Q: Which surface of the target does the binder cover?

A: The target is a stress-response A/B barrel domain-containing protein from the Terrabacteria group. The 91-residue minibinder covers a patch formed by helices, strands and a loop, with both hydrophobic and polar side chains. All structures and effects on binding here are computed, not measured, and reflect how a structure prediction model rates the interface.

Q: The target sequence is: MIRHIFMATAKEGTPDEVINRKMDEMRAMKDSVPAIQAITVARNLGWAGPANVVTMTVDVKDKAGFDALLASPAHCEVADKAVEAFRTDNFVMAQIEL

The starting binder is: SLQKKIEAVEEQVKEAEKLVKELDPEAPGKPMSEMIIILMKFGEKIQNAKSMEEMRKAFRETAKQLKSKEDMETFLGLLKRMLAMLKAAAQ

Predicted complex (target, then binder):
Amino acid sequence: MIRHIFMATAKEGTPDEVINRKMDEMRAMKDSVPAIQAITVARNLGWAGPANVVTMTVDVKDKAGFDALLASPAHCEVADKAVEAFRTDNFVMAQIEL
Amino acid sequence: SLQKKIEAVEEQVKEAEKLVKELDPEAPGKPMSEMIIILMKFGEKIQNAKSMEEMRKAFRETAKQLKSKEDMETFLGLLKRMLAMLKAAAQ
Repeated sequence: MIRHIFMATAKEGTPDEVINRKMDEMRAMKDSVPAIQAITVARNLGWAGPANVVTMTVDVKDKAGFDALLASPAHCEVADKAVEAFRTDNFVMAQIEL
Repeated sequence: SLQKKIEAVEEQVKEAEKLVKELDPEAPGKPMSEMIIILMKFGEKIQNAKSMEEMRKAFRETAKQLKSKEDMETFLGLLKRMLAMLKAAAQ
């Protein structure tokens, strides 16, 4: 099992309703991308680090599942529209084995 | 080696900063879905590289795909984060 981790900082002045809508669009990929085993999308609680960070975790079975995720139309649409709410100069991606 | 990767990525940051200044600010950027794939392939090549020459080749091949200031700035952001992580690992 592989956990893909994505963290992005919201652009200054982005309304909460816009960020919430993007988070819902991320969660909705579970319904249209068979490779996704589990998905969680949440705002940073801000106990450490900035509160305006959104974290997404996506669990896939292996590298092939990860590649299928990146190539899926749903993921491409979510990624292409993410620039409306999130900075593109400081996002972080990581993959860890479970 | 970790020191070779630090040296290579430091070189790549300088070159990307130069390219950002030279690229057209009015040129449209690529879709982010395409940029993610390009950046992931670059990171994989750096992770697996065995020499400075392979790391330089990876940079040149990636930079060729980036025709806008916006896209080069995104790539520069990745290079800076990689450099910070590599330096932290080296302590």

Where do they meet?

A: In binder helix 2, M32 rests against the target's A79, V83, T88 and F91, and S33 against C76. Both hydrogen-bond to target D80 through their backbone, and S33 also uses its hydroxyl. Binder I36 meets target M93, M40 lies against F66, L70 and M93, and E44 forms a salt bridge with K63. From helix 4, binder R81 reaches the target loop spanning D89 to F91. Each step is compared with the best design so far, the parent sequence.

Q: What does P31→Y/S33→K do?

A: It is expected to hurt. In the parent, the binder's loop residue P31 only grazes target D80, while S33 hydrogen-bonds to it. The model cannot place the variant reliably, so its contacts are unknown and neither mutation can be singled out.

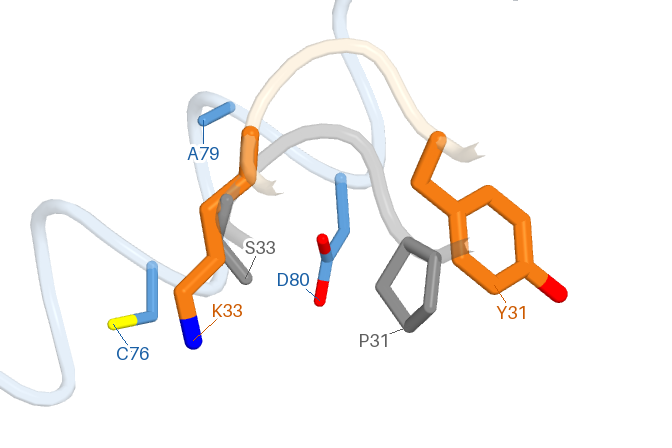
P31→Y/S33→K is shown near target C76, A79 and D80, with old side chains gray, new ones orange and target residues blue. Only one of the repeated predictions is pictured each time, with dashes for its possible hydrogen bonds; some don't hold up in repeat predictions, and the text doesn't count them.

Q: And S33→I/I36→V?

A: This variant is less likely to bind, by the model. Isoleucine lacks the hydroxyl that bonds to target D80, and valine shortens the side chain touching target M93. Either could matter, but there is no dependable pose to tell which.

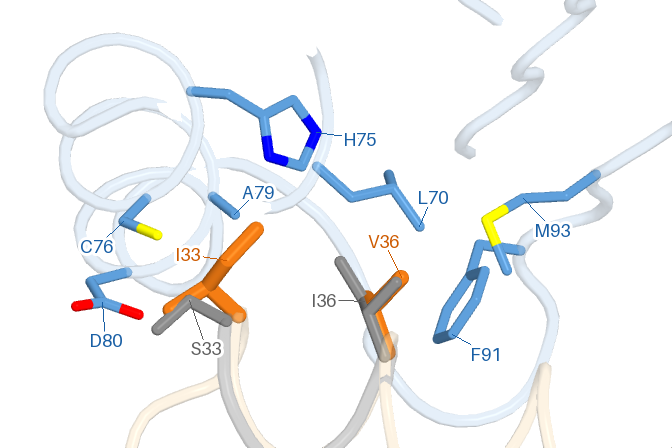
S33→I/I36→V is overlaid on the parent's pose, near target C76, D80 and M93.

Q: What about L39→S/R81→K?

A: The modelled interaction gets weaker. Binder L39, in helix 2, brushes target F91, while R81 lies against N90 and hydrogen-bonds to the backbone of D89 and F91. The variant's placement is uncertain, so contacts cannot apportion the loss.

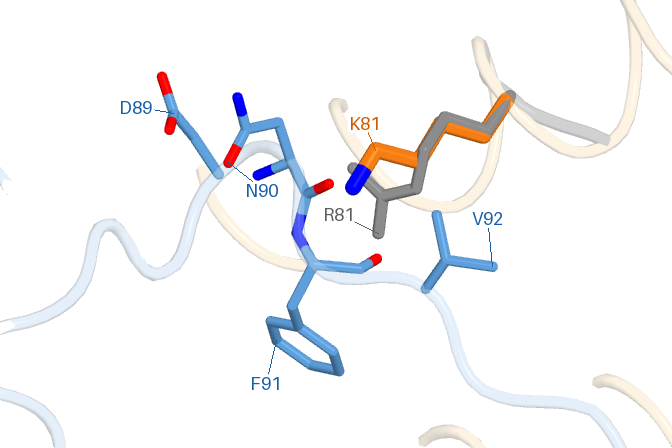
R81→K is overlaid on the parent's pose beside target D89, N90, F91 and V92.

Q: How does the charge reversal E73→K fare?

A: The modelled interface is about the same, and the parent stays. Binder E73, in helix 4, has no consistent partner, and lysine only skims target D89, probably too lightly for the opposite charges to matter.

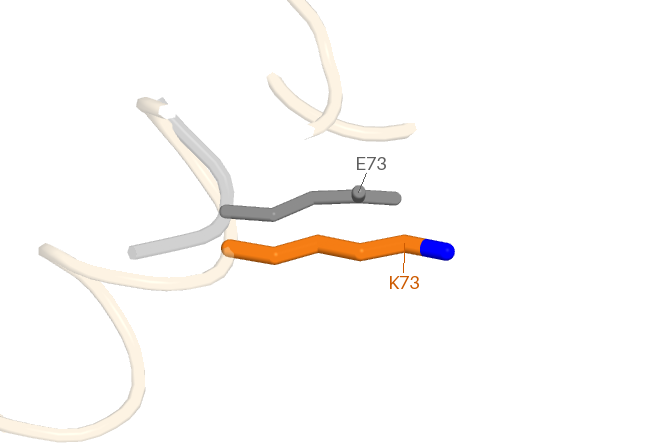
E73→K is shown with no target residue close enough to draw.

Q: What happens with S33→Y alone?

A: The modelled interface deteriorates, and no reliable pose emerges. Serine fits against target C76 while bonding to D80. Tyrosine also has a hydroxyl, but carries it on a ring that is presumably too large for this spot.

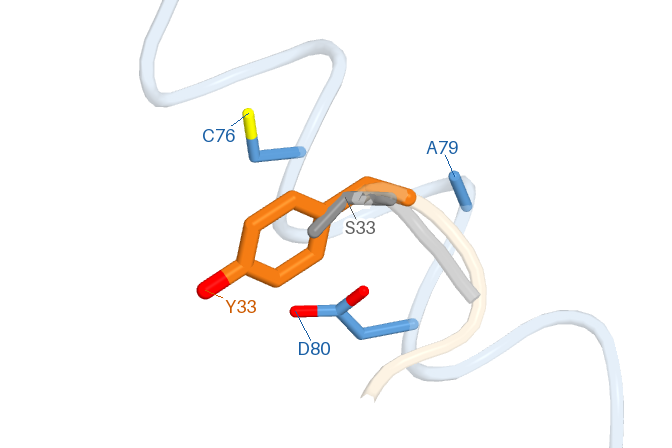
S33→Y is overlaid on the parent's pose beside target C76, A79 and D80.

Q: And P31→T/E44→Y?

A: The pair is expected to hurt. Tyrosine removes the charge that binder E44 offers target K63, and threonine replaces a rigid proline near target D80. Both are plausible causes, though the variant cannot be positioned with confidence. The starting binder remains the parent.

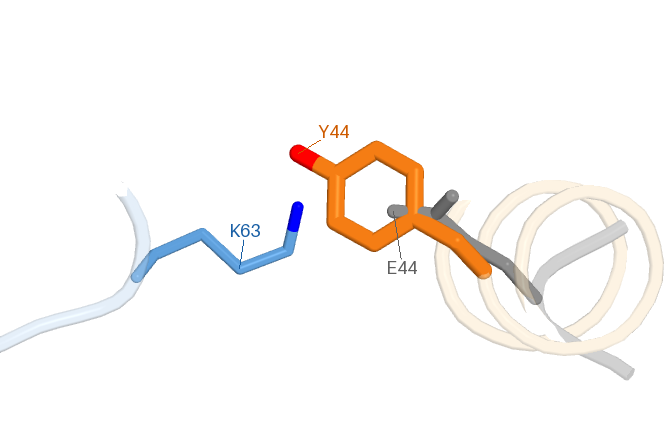
E44→Y is shown beside target K63.

Q: What comes of I36→F/M40→V?

A: The modelled interaction gets much stronger, and this becomes the parent sequence. Where I36 meets only target M93, F36 reaches F6, H75, A79, F91 and M93. V40 keeps target F66 and L70 but gives up M93. Elsewhere, binder L39 settles against F91 and T74 gains a hydrogen bond to the backbone of T88, although E44 now sits near the like-charged target D67. The aromatic ring plausibly fills a hydrophobic pocket between the target's helix and strands, but the gain belongs to the two mutations together.

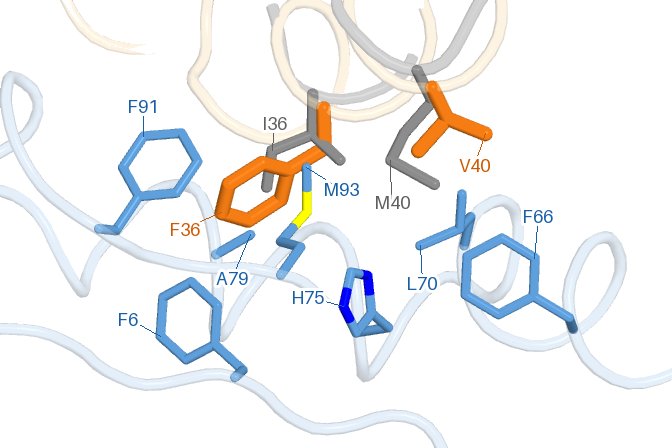
I36→F/M40→V is shown among target F6, F66, L70, H75, A79, F91 and M93.

Q: On that parent, what does T74→H/R81→Y do?

A: By the model, it is far less likely to bind. In helix 4, H74 keeps the bond to the backbone of target T88 and engages that residue further, but leaves F91. Y81 leans on target V92, without arginine's bonds to the loop backbone. Binder F36 also loses H75, and L39 loses F91. A poorer fit along the target loop may be responsible.

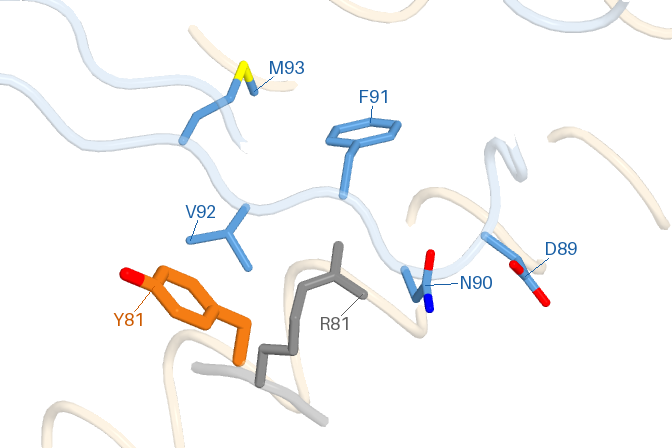
R81→Y is shown against the target stretch from D89 to M93.

Q: And R81→K by itself?

A: The modelled interface improves, and K81 is carried forward. Arginine's hydrogen bonds to the backbone of target D89 and F91 give way to a bond to the backbone of N90, with lysine lying along N90, F91 and V92. Binder T74 also closes against T88. The slimmer side chain may follow the loop better. This casts suspicion on L39→S in the earlier pairing, though the parent differs there.

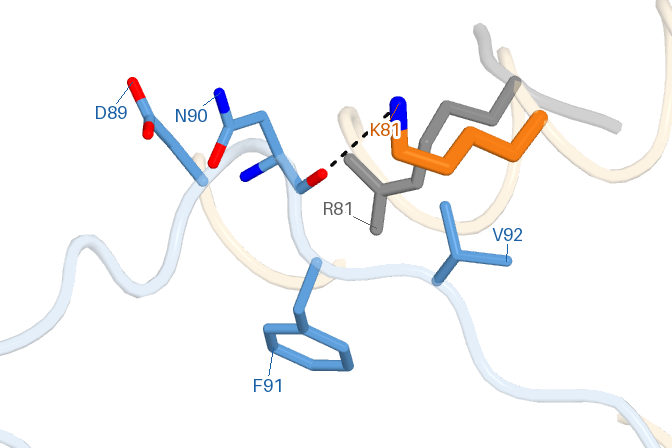
R81→K is shown beside target D89, N90, F91 and V92.

Q: What about E44→D/T74→F?

A: The modelled interaction gets much weaker. D44 retains both the salt bridge to target K63 and the closeness to D67. F74, however, hardly reaches T88, losing threonine's bond to its backbone and the contact with F91. Binder F36 also loses F6, L39 loses F91, and K81 loses its bond to N90. The contacts point toward position 74, without isolating it.

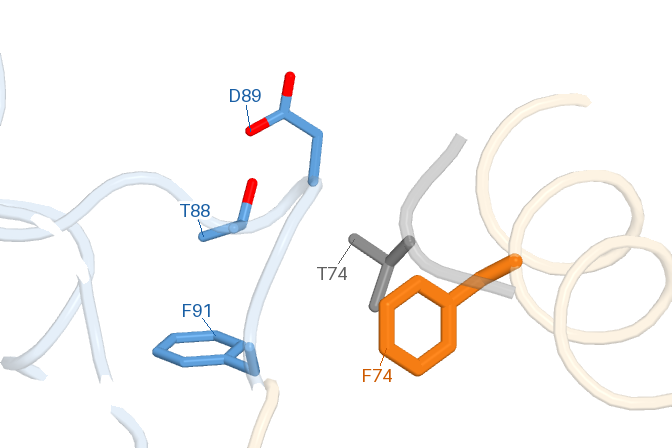
T74→F is shown near target T88, D89 and F91.

Q: How does F36→V/E73→P turn out?

A: It is expected to hurt badly. V36 touches only target L70, vacating the pocket lined by F6, H75, A79, F91 and M93. P73 gives up just a faint contact with target D89, but proline can distort a helix, so both mutations may contribute.

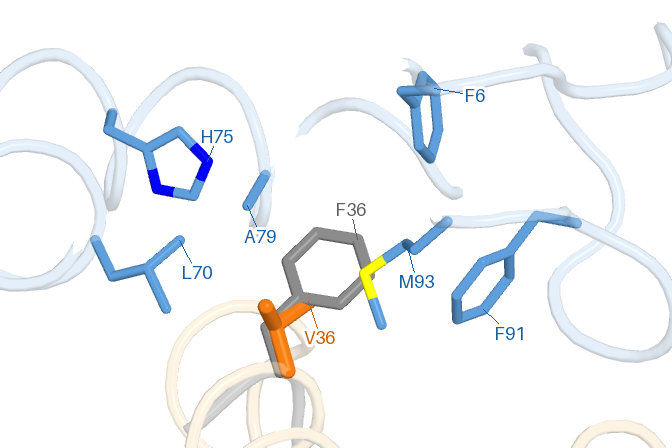
F36→V is shown among target F6, L70, H75, A79, F91 and M93.

Q: What is the effect of E44→A?

A: The design becomes less likely to bind, by the model. Alanine makes no lasting contact, removing both the attraction to target K63 and the possible repulsion from D67. The salt bridge appears to be worth more than the repulsion costs.

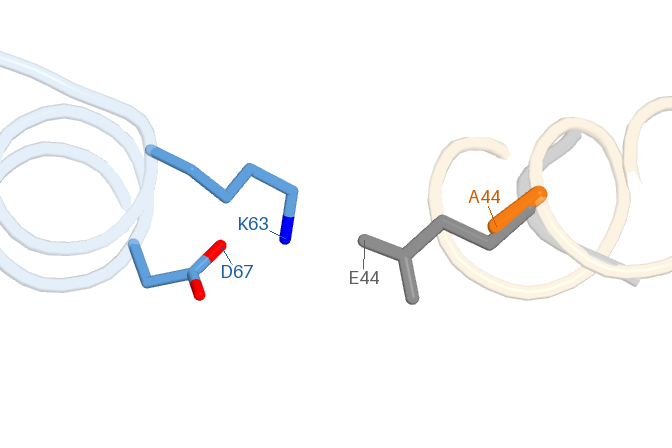
E44→A is shown with target K63 and D67.

Q: And P31→K/M32→I?

A: The modelled interface deteriorates sharply. K31 rests against target D80, and I32 keeps its backbone bond to that residue, but trades V83 and F91 for A79. Although binder E44 sits more snugly against K63, F36 loses F6, L39 loses F91, and T74 loses its bond to the T88 backbone. Branched isoleucine may lack methionine's reach, though losing the proline could also matter.

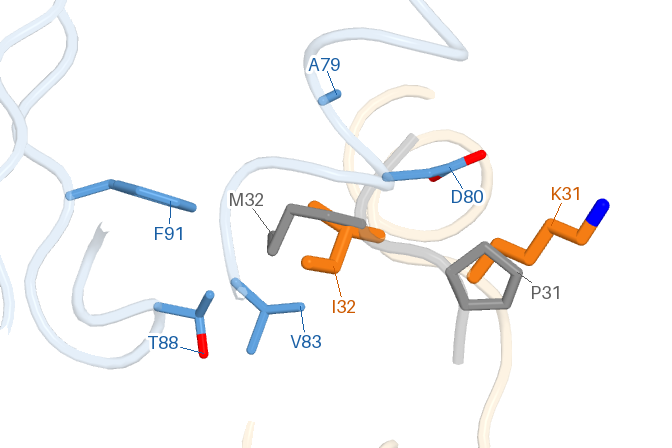
P31→K/M32→I is shown near target A79, D80, V83, T88 and F91.

Q: What does S33→M do?

A: The modelled interaction gets far weaker, leaving no trustworthy pose. Methionine is longer than serine and cannot replace its hydroxyl bond to target D80. Taken with tyrosine, this suggests a site suited to a small polar residue.

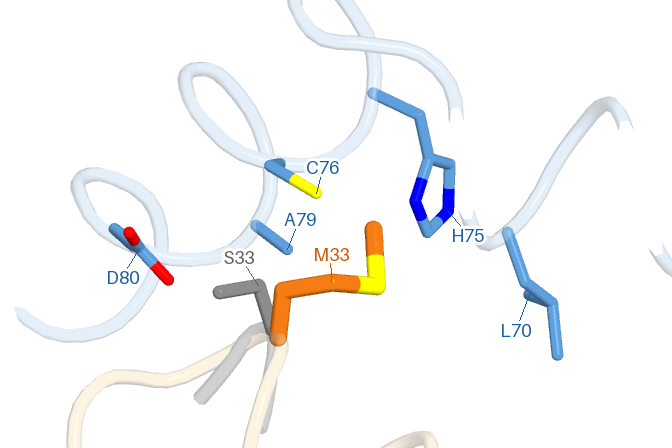
S33→M is overlaid on the parent's pose near target L70, H75, C76, A79 and D80.

Q: How does E73→K fare on the current parent?

A: It is expected to make no real difference, and is not kept. Glutamate and lysine both merely brush target D89, consistent with a position at the rim of the interface.

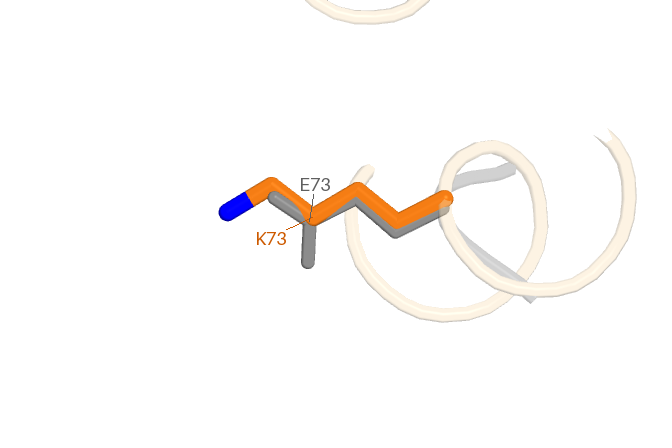
E73→K is shown with no target residue within drawing range.

Q: What about L78→F?

A: It is expected to help, and joins the parent sequence. In helix 4, L78 scarcely reaches target M93, whereas F78 sits against it. Aromatic rings pair well with methionine, which may outweigh binder K81 losing its bond to the N90 backbone and its contact with F91.

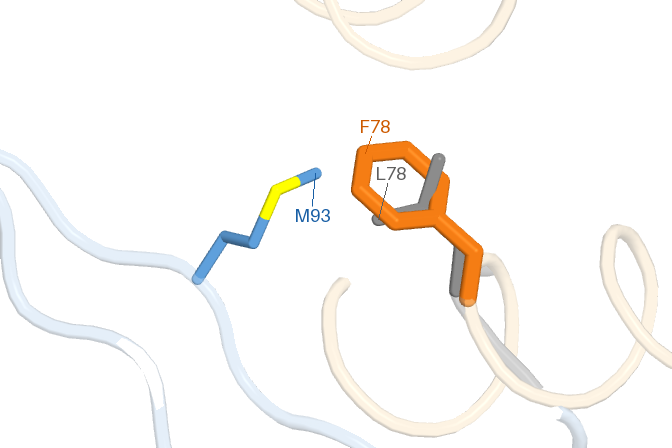
L78→F is shown beside target M93.

Q: And F36→R?

A: By the model, this is much less likely to bind. Arginine still meets target F6, A79 and M93 but misses F91, and binder T74 loses a hydrogen bond to T88. Placing a charge among these hydrophobic residues is probably costly, even with much of the contact preserved.

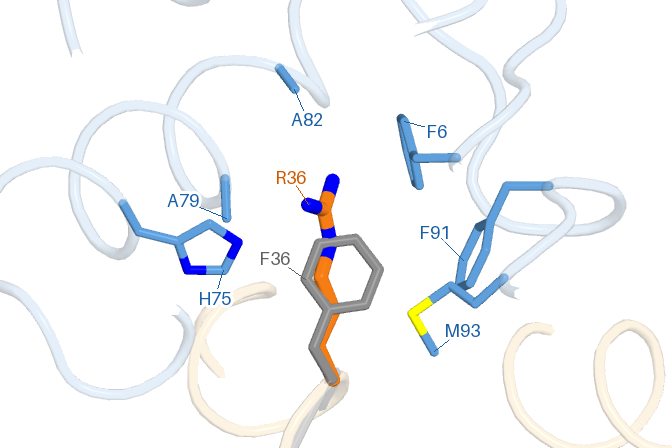
F36→R is shown among target F6, H75, A79, A82, F91 and M93.

Q: What happens with S33→E/I37→L?

A: The modelled interface deteriorates greatly, and the binder sits in a different pose. E33 leaves target C76 and D80 for F91. Binder position 37, also in helix 2, goes from grazing L70 to lying against T88 and F91. Glutamate's size and its repulsion from D80 could drive the shift, but the step does not separate the mutations.

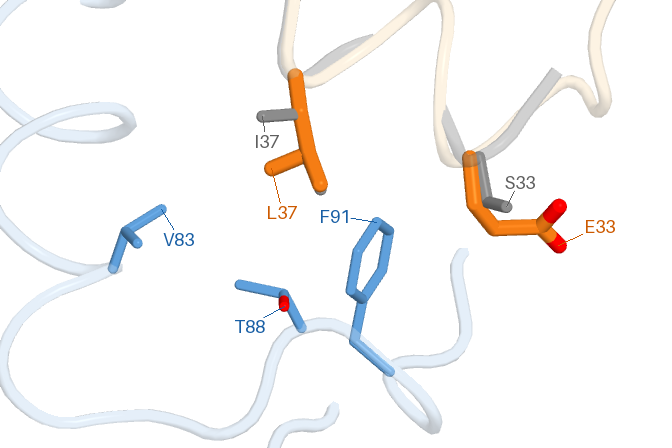
S33→E/I37→L is shown near target V83, T88 and F91, with the parent binder overlaid on the new pose.

Q: Which design ranks best overall?

A: The one carrying I36→F/M40→V/L78→F/R81→K. By the model it is far more likely to bind than the start, and its interface is predicted with confidence.

Its sequence is: SLQKKIEAVEEQVKEAEKLVKELDPEAPGKPMSEMFIILVKFGEKIQNAKSMEEMRKAFRETAKQLKSKEDMETFLGFLKKMLAMLKAAAQ

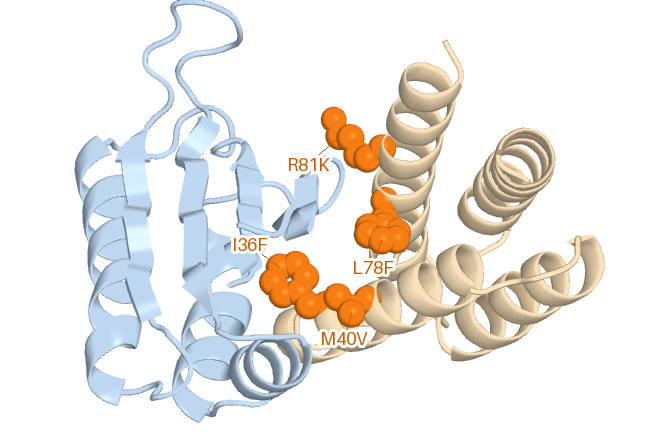
The whole final complex is shown with the target pale blue, the binder pale orange and the side chains that differ from the start as orange spheres.

Q: So what does this target want from a binder?

A: The predictions favor a hydrophobic center with well-placed polar anchors around it. On binder helix 2, that means an aromatic F36 among target F6, A79, F91 and M93. It is flanked by a long, flexible M32 reaching V83, T88 and F91, by L39 on F91, and by V40 on F66 and L70, though none of those flanking positions is varied alone. A small S33 hydrogen-bonds to target D80, and an acidic E44 pairs with K63.

On helix 4, the predictions favor an aromatic F78 against target M93, K81 along N90 and V92, and probably a compact, polar T74 bonding to T88. Either charge is tolerated at binder position 73. They disfavor larger residues at 33, arginine at 36 and loss of the acid at 44. On the weaker evidence of paired mutations, they also argue against a small side chain at 36, bulky rings at 74 or 81, and proline within helix 4.